# Designing a minibinder against thioredoxin-dependent peroxiredoxin

Target, thioredoxin-dependent peroxiredoxin: MSVETDQPAPDFSMPTDGGGHVSLADLKGKTVVLYFYPKDDTSGCTKEAIAFKEALADFEAAGAVIVGVSKDPVTKHDKFKTKHDLPFTLASDADGDVCERYGVWTEKSMYGKTYMGIERTTVLIDGAGVVRRVWPKVKVAGHAEAVLEAVRGLD

Starting minibinder: QNEYFLEEDVVIFIEFLFEQAGVSDEERKEKFIQRAKEIQDANLNKEGEVSSKIVDQLLRRVEAFIAQ

The two are predicted to dock like this:
């Protein structure tokens, strides 16, 4: 089941890169760009992270924080963040069910086998914890700019 | 004939195959995955995809890796 606009965002509480922790409650009062990506340090995921990095000052000026989520463990998040000098939070759902609760943990098929994976998705959550926009099945080109425009469109 | 796959989907699939085969040596898997990314990166199209020919080559390497 996917998340819906104008509904409370599903709760989350996850460990992060740098030995940290992030929860929805901690982010109250801030616009949250919660983006789900398939796998640390792969071409599309790296391009997406760098695009968000390049726009981070604009997001911050608009009152937003960026949190990237994957099923990779925090040790891989540390490596990914260091390798590409990523300046925002990477949260691990390796031991949790946040991806499932957001409806982004989906069945994939390749070479006659089925397995589970993250569908690239971005969720815009306002300071009251309400979902304002969902981008499912994200194509990376132009995406960070589209999200920034939506953030700026919030009152 | 030629089907195309995103690099991240291929990496995830290889990791799934390692899990199914019970491969537990994390350092050995990491080295394999890094080489697989290098091979894919040399062969990506503009959409960040590799052809089924490249994936077939990688899967033969996976089979050999698992057999060790």
């Amino acid at each position: 089941m996917s998340v819906e606009t104008d509904q409370p965002a599903p709760d989350f509480s996850m460990p992060t890169d740098g030995g940290g922790h992030v929860s929805l409650a901690d982010l109250k009062g801030k616009t949250v760009v919660l983006y789900f990506y398939p796998k640390d340090d792969t071409s599309g995921c790296t391009k997406e992270a760098i695009a968000f990095k390049e726009a981070l000052a604009d997001f911050e000026a608009a009152g937003a924080v960026i949190v990237g989520v994957s099923k990779d463990p925090v040790t891989k998040h540390d490596k990914f963040k260091t390798k590409h000098d990523l300046p925002f939070t990477l949260a691990s759902d390796a031991d949790g069910d946040v991806c499932e609760r957001y409806g982004v943990w989906t069945e994939k098929s390749m070479y006659g086998k089925t397995y589970m994976g993250i569908e690239r998705t971005t969720v815009l959550i306002d300071g009251a914890g309400v979902v304002r926009r969902v981008w499912p099945k994200v194509k990376v080109a132009g995406h960070a700019e589209a999200v920034l425009e939506a953030v700026r469109g919030l009152d | 004939q030629n089907e195309y796959f995103l690099e991240e989907d291929v990496v995830i699939f290889i990791e799934f195959l390692f899990e199914q085969a019970g491969v537990s040596d994390e350092e050995r898997k990491e080295k394999f995955i890094q080489r697989a990314k290098e091979i894919q990166d040399a062969n990506l199209n503009k959409e960040g995809e590799v052809s089924s020919k490249i994936v077939d080559q990688l899967l033969r390497r996976v089979e050999a890796f698992i057999a060790q």

All structures and changes in binding described here are computed for each variant, not measured.

## Round 1: E15->K and L59->F

What happens when the binder's first helix takes a charge reversal and its third gains an aromatic ring?

Prediction: Computed binding goes down sharply, so the starting design remains the running best. E15 forms salt bridges with target K39 and K76, whereas K15 brings a positive charge close to both. Residue 59 rests against target Y111 either way, making repulsion at 15 the likelier cause.

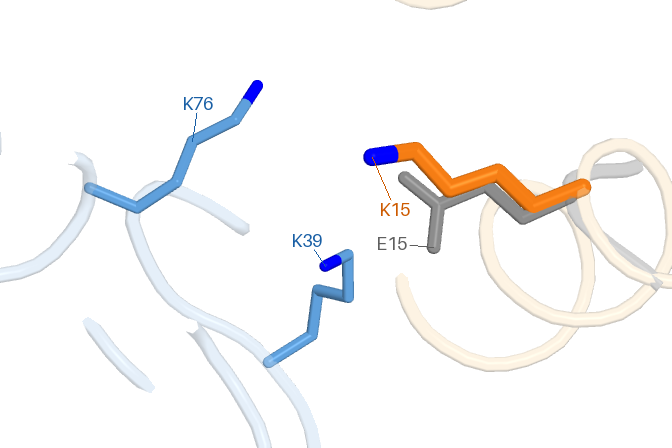
Binder E15->K beside target K39 and K76, with the old side chain gray, the new one orange and target residues blue. The close-ups each come from a single predicted structure, whose polar contacts are dashed; the text goes by what most predictions agree on, which may be fewer bonds.

## Round 2: E7->Q and F65->E

How does the binder fare with an acid removed from its first helix and another added to its third?

Prediction: Computed binding goes up, and this variant becomes the running best. Like E7, the neutral Q7 lies against target S43 and hydrogen-bonds to its backbone. Residue 65 has no lasting target contact in either form. Binder E8 now reaches target C45, and binder Q20 hydrogen-bonds to target K113, although binder E30 loses its salt bridge with target K79. Neither mutation can take sole credit.

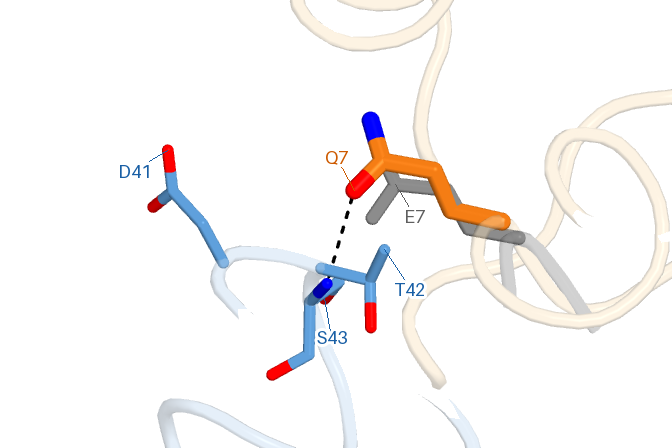
Binder E7->Q with target D41, T42 and S43.

## Round 3: K53->T and R61->G

Does removing positive charges from the binder's third helix matter?

Prediction: Predicted affinity is about the same, and the running best stands. Neither position engages the target steadily before or after, which may explain why even glycine, usually unfavorable in a helix, is tolerated.

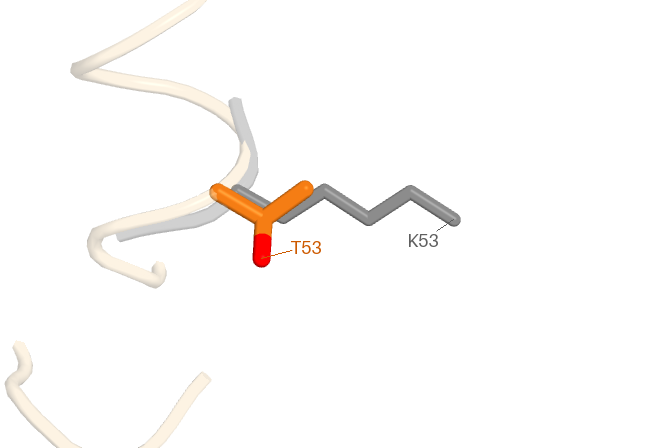
Binder K53->T, with no target residue near enough to be shown.

## Round 4: F16->Y and G48->F

What follows from adding a hydroxyl to the binder's first helix and a ring to a loop?

Prediction: Predicted affinity is lower, and both mutations are dropped. Y16 keeps phenylalanine's contacts with target K113 and Y115. G48 only grazes the target, while F48 presses against its S43, G44, K47 and V140. Meanwhile binder E8 loses its hold on target G44 and C45, and binder Q20 its bond to target K113. The bulky loop residue may disturb E8's fit.

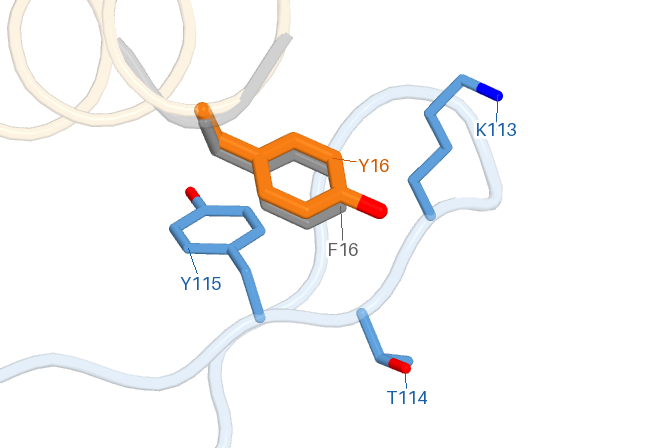
Binder F16->Y with target K113, T114 and Y115.

## Round 5: F16->A and Q20->E

What if the binder's first helix loses a ring and gains an acid?

Prediction: Computed binding holds roughly steady, so the running best is kept. A16 still touches target Y115 but no longer reaches K113. E20 forms a salt bridge with that lysine in place of glutamine's hydrogen bond. Either these changes offset each other or neither matters much.

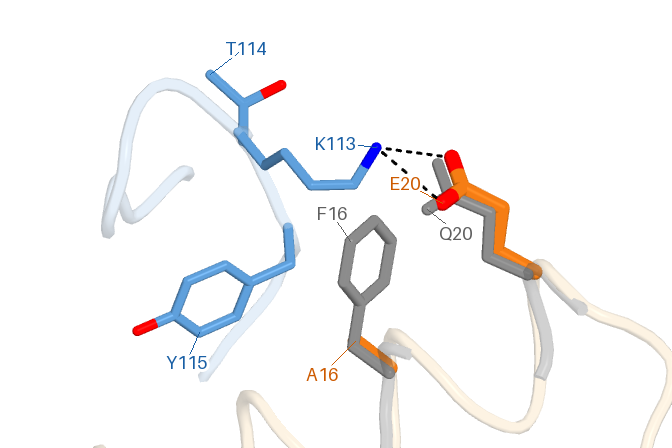
Binder F16->A and Q20->E with target K113, T114 and Y115.

## Round 6: Y4->R and I12->V

What comes of an arginine in the binder's first strand and a smaller side chain in its first helix?

Prediction: Predicted affinity is higher, and both mutations join the running best. Position 4 makes no steady target contact with either residue. V12 keeps isoleucine's packing against target K39 and Y115 but gives up P38. Valine may fit more comfortably, though the contacts do not explain the gain.

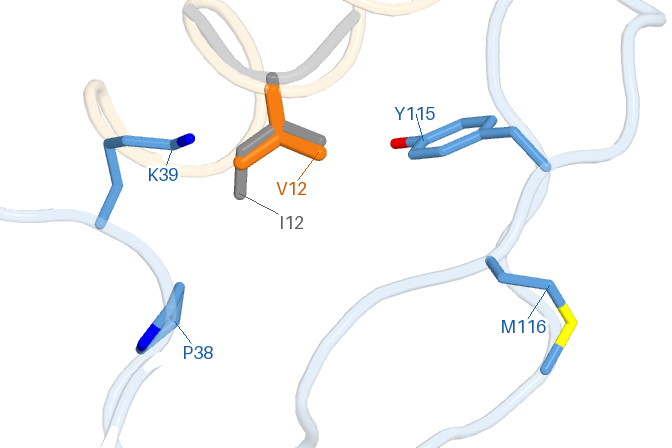
Binder I12->V with target P38, K39, Y115 and M116.

## Round 7: F16->Y and A64->V

How does tyrosine at binder position 16 fare alongside a valine in the third helix?

Prediction: Computed binding is essentially unchanged, and neither mutation is kept. Y16 lies against target K113 and Y115 as F16 does, and residue 64 stays out of the interface. Binder Q20's bond to target K113 disappears at no evident cost. This points toward G48->F as the trouble in round 4.

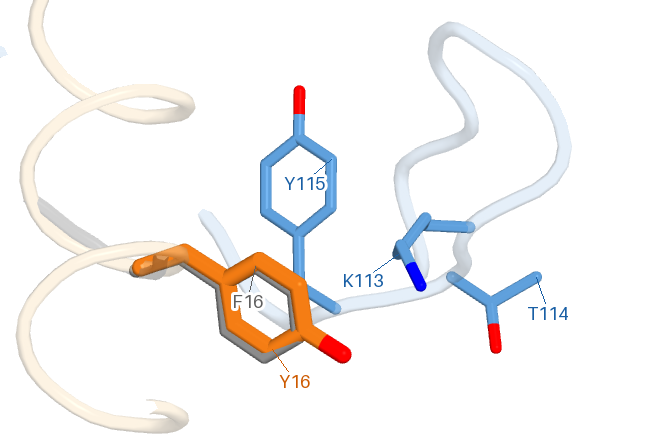
Binder F16->Y beside target K113, T114 and Y115.

## Round 8: N2->P and F16->Y

What if that tyrosine comes with a proline near the binder's N-terminus?

Prediction: The running best stays, as predicted affinity is about level. Residue 2 lies in a loop without steady target contact, where proline's rigidity seems harmless. Y16 again preserves the packing on target K113 and Y115.

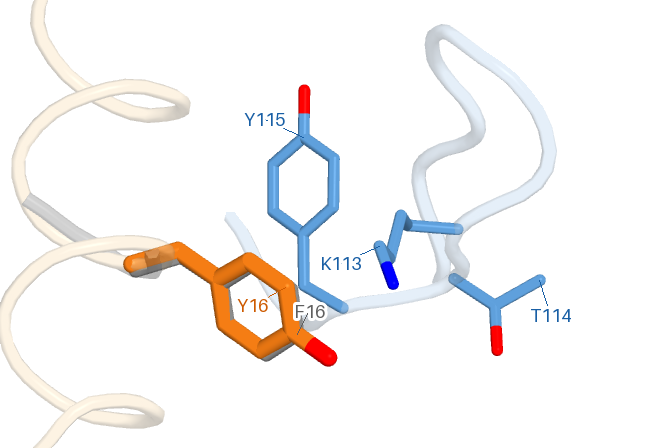
Binder F16->Y near target K113, T114 and Y115.

## Round 9: V11->I and F16->Y

How does the binder respond to slightly larger side chains in its first helix?

Prediction: There is no real change in computed binding, and the running best stands. I11 covers target K39 and T42 just as valine does, while Y16 keeps the same partners. Position 11 apparently has room for either branched hydrophobic residue.

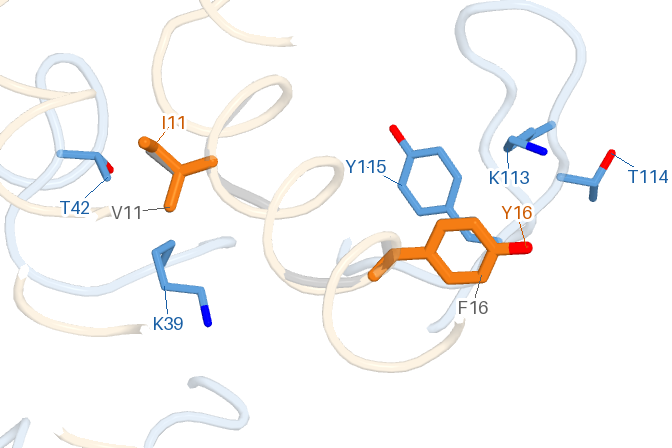
Binder V11->I and F16->Y with target K39, T42, K113, T114 and Y115.

## Round 10: E8->K and D56->Y

What happens when acids in the binder's first and third helices become lysine and tyrosine?

Prediction: Predicted affinity is much lower, and the variant is discarded. E8 forms a salt bridge with target R120, hydrogen-bonds to the backbone of G44 and lies against P38, T42 and C45. K8 retains only the P38 and T42 contacts. Y56 loses aspartate's hydrogen bond to target Y111, and binder K37 lets go of target D41. Lysine seems ill suited to a site containing arginine, but both mutations may contribute.

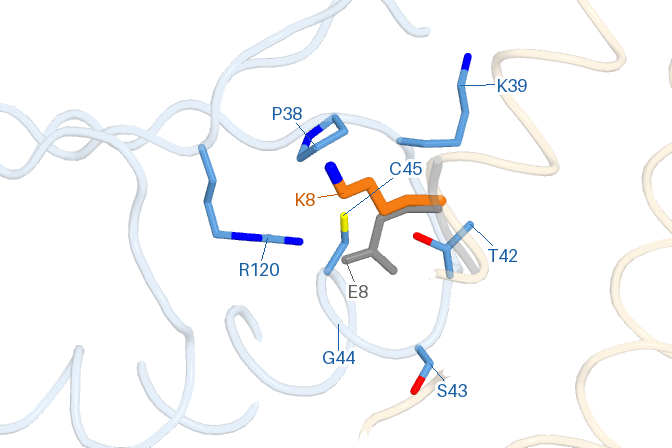
Binder E8->K with target P38, K39, T42, S43, G44, C45 and R120.

## Round 11: V11->P and E15->R

What do proline and arginine do in the binder's first helix?

Prediction: Computed binding goes down steeply, leaving the running best in place. P11 touches target K39 but loses T42, and proline may distort the helix. R15 replaces a salt bridge to target K39 with like-charge proximity, echoing round 1. Binder K37 also loses its bonds to target D41.

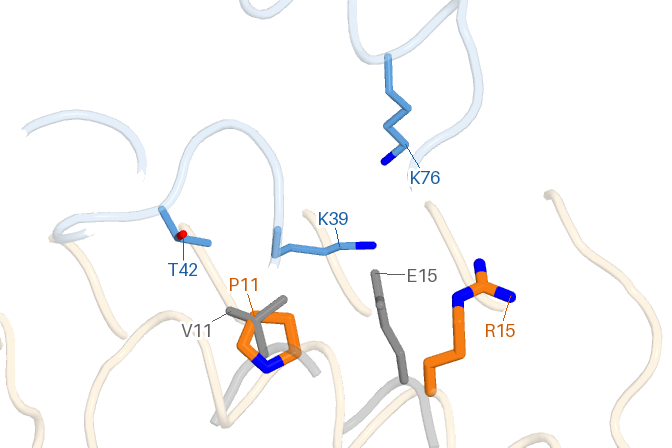
Binder V11->P and E15->R with target K39, T42 and K76.

## Round 12: E15->R and F16->Q

What if the same arginine comes with a glutamine next door?

Prediction: Predicted affinity is lower, and neither mutation is carried forward. R15 again faces the positive charge of target K39, while Q16 touches target Y115 but not K113. New salt bridges from binder D9 and E30 to target K108 and K76, respectively, do not rescue the design. The milder drop suggests that proline adds to the damage in round 11.

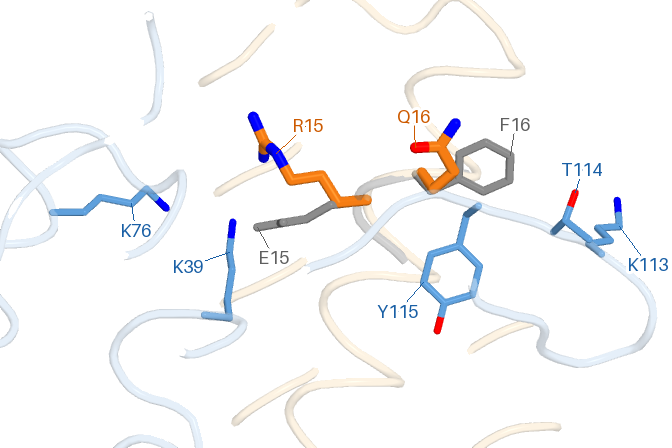
Binder E15->R and F16->Q with target K39, K76, K113, T114 and Y115.

## Round 13: E8->D and F16->L

How do a shorter acid and a leucine fare in the binder's first helix?

Prediction: Computed binding goes down, so the running best is retained. D8 keeps the salt bridge with target R120 and hydrogen-bonds to T42 and the backbone of S43 and G44, but leaves P38. L16 loses target K113, and binder V11 loses target K39. Aspartate's shorter reach may shift the helix, although leucine could also be responsible.

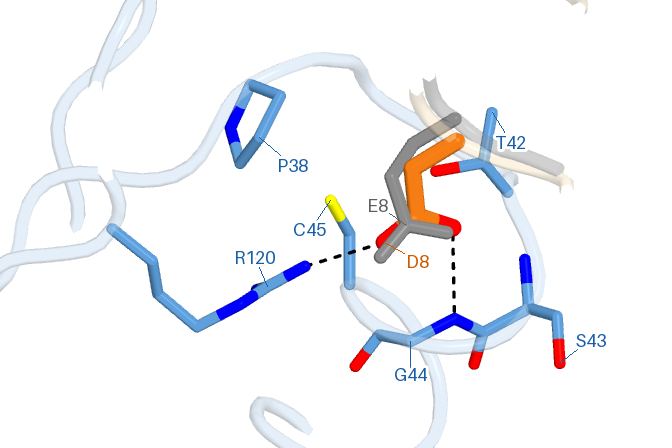
Binder E8->D with target P38, T42, S43, G44, C45 and R120.

## Round 14: E8->P and F13->L

What results when proline and leucine replace an acid and a ring in that helix?

Prediction: Predicted affinity is far lower, and both mutations are set aside. P8 still sits against target P38, T42 and C45, but cannot supply the R120 salt bridge or G44 hydrogen bond. L13 keeps target M110, K113 and Y115 but misses Y111, which phenylalanine reaches. Either loss could matter, as could proline's strain on the helix.

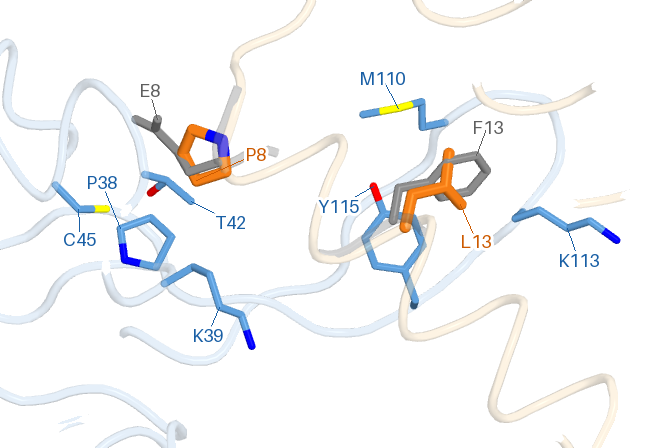
Binder E8->P and F13->L with target P38, K39, T42, C45, M110, K113 and Y115.

## Round 15: F5->Y and K46->E

What is the effect of a hydroxyl on the binder's first strand and a charge reversal in a loop?

Prediction: Computed binding barely moves, and the running best is unchanged. Y5 packs against target M110 and Y111 as phenylalanine does. Binder K46 has a backbone hydrogen bond with target K47, whereas E46 merely brushes that residue, so the bond seems dispensable.

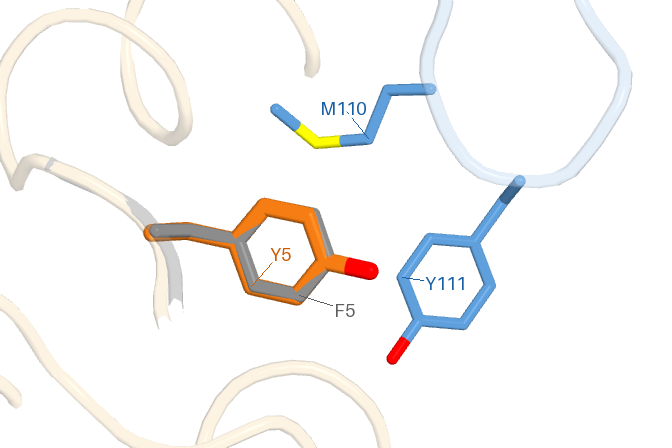
Binder F5->Y with target M110 and Y111.

## Round 16: Q7->E and K46->E

What if that loop mutation accompanies a return to glutamate at binder position 7?

Prediction: Computed binding goes down, and the running best keeps Q7 and K46. Both Q7 and E7 contact target T42 and S43 and hydrogen-bond to the S43 backbone, so these contacts do not explain the drop. E46 again only skims target K47. Because it is tolerated in round 15, this result and round 2 together suggest a preference for neutral glutamine at 7.

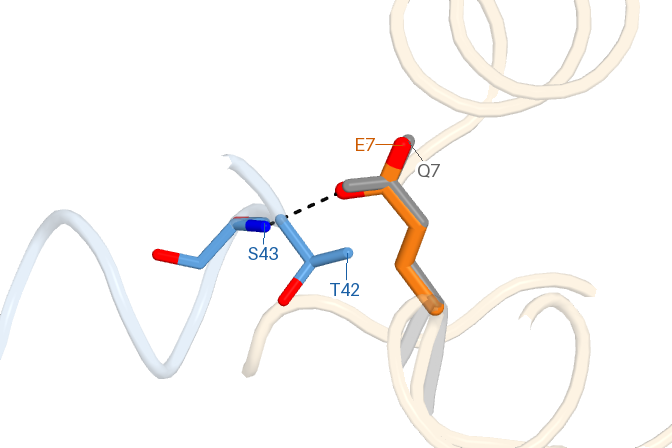
Binder Q7->E with target T42 and S43.

## Round 17: V10->F and G48->E

How does the binder fare with a ring in its first helix and an acid replacing a loop glycine?

Prediction: Predicted affinity is lower, and the running best stands. Residue 10 hardly touches target M110 in either form. E48 gains a salt bridge with target K47, but binder K46 loses its backbone bond to that residue. As in round 4, the loop may need glycine's small size or flexibility, though F10 could contribute.

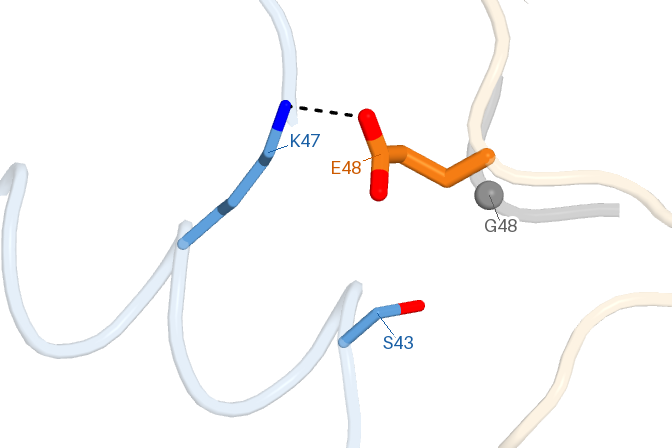
Binder G48->E with target S43 and K47.

## The overall best design

The design from round 6 carries Y4->R, E7->Q, I12->V and F65->E. Its predicted affinity is higher than the starting design's, and its interface is modelled with confidence.

Final sequence: QNERFLQEDVVVFIEFLFEQAGVSDEERKEKFIQRAKEIQDANLNKEGEVSSKIVDQLLRRVEAEIAQ

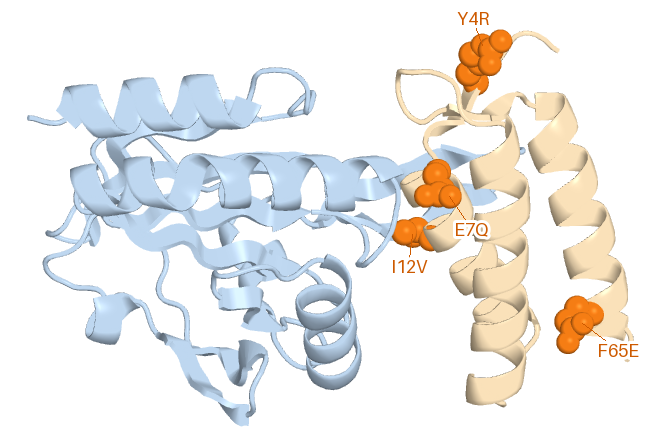
The final complex, with the target pale blue, the binder pale orange and side chains that differ from the start as orange spheres.

## What this target wants from a binder

The binder's first helix carries most of the modelled interface. The predictions favor glutamate at 8, reaching target R120 and the G44 backbone, and glutamate at 15, beside target K39. They also favor glutamine at 7 against target S43, valine or isoleucine at 11 against K39 and T42, and valine at 12 against K39 and Y115.

The best model covers the target's M110, Y111, K113 and Y115 patch with aromatic residues at binder positions 5, 13 and 16. Tyrosine is tolerated at 5 and 16, as is alanine at 16 alongside E20. Binder V55, D56 and L59 also meet target Y111, and binder K37 pairs with target D41.

The predictions disfavor variants with a positive charge at 8 or 15, proline at 8 or 11, or a bulky or acidic replacement for G48. Since mutations come in pairs, these preferences are inferences. Added contacts alone do not ensure higher predicted affinity.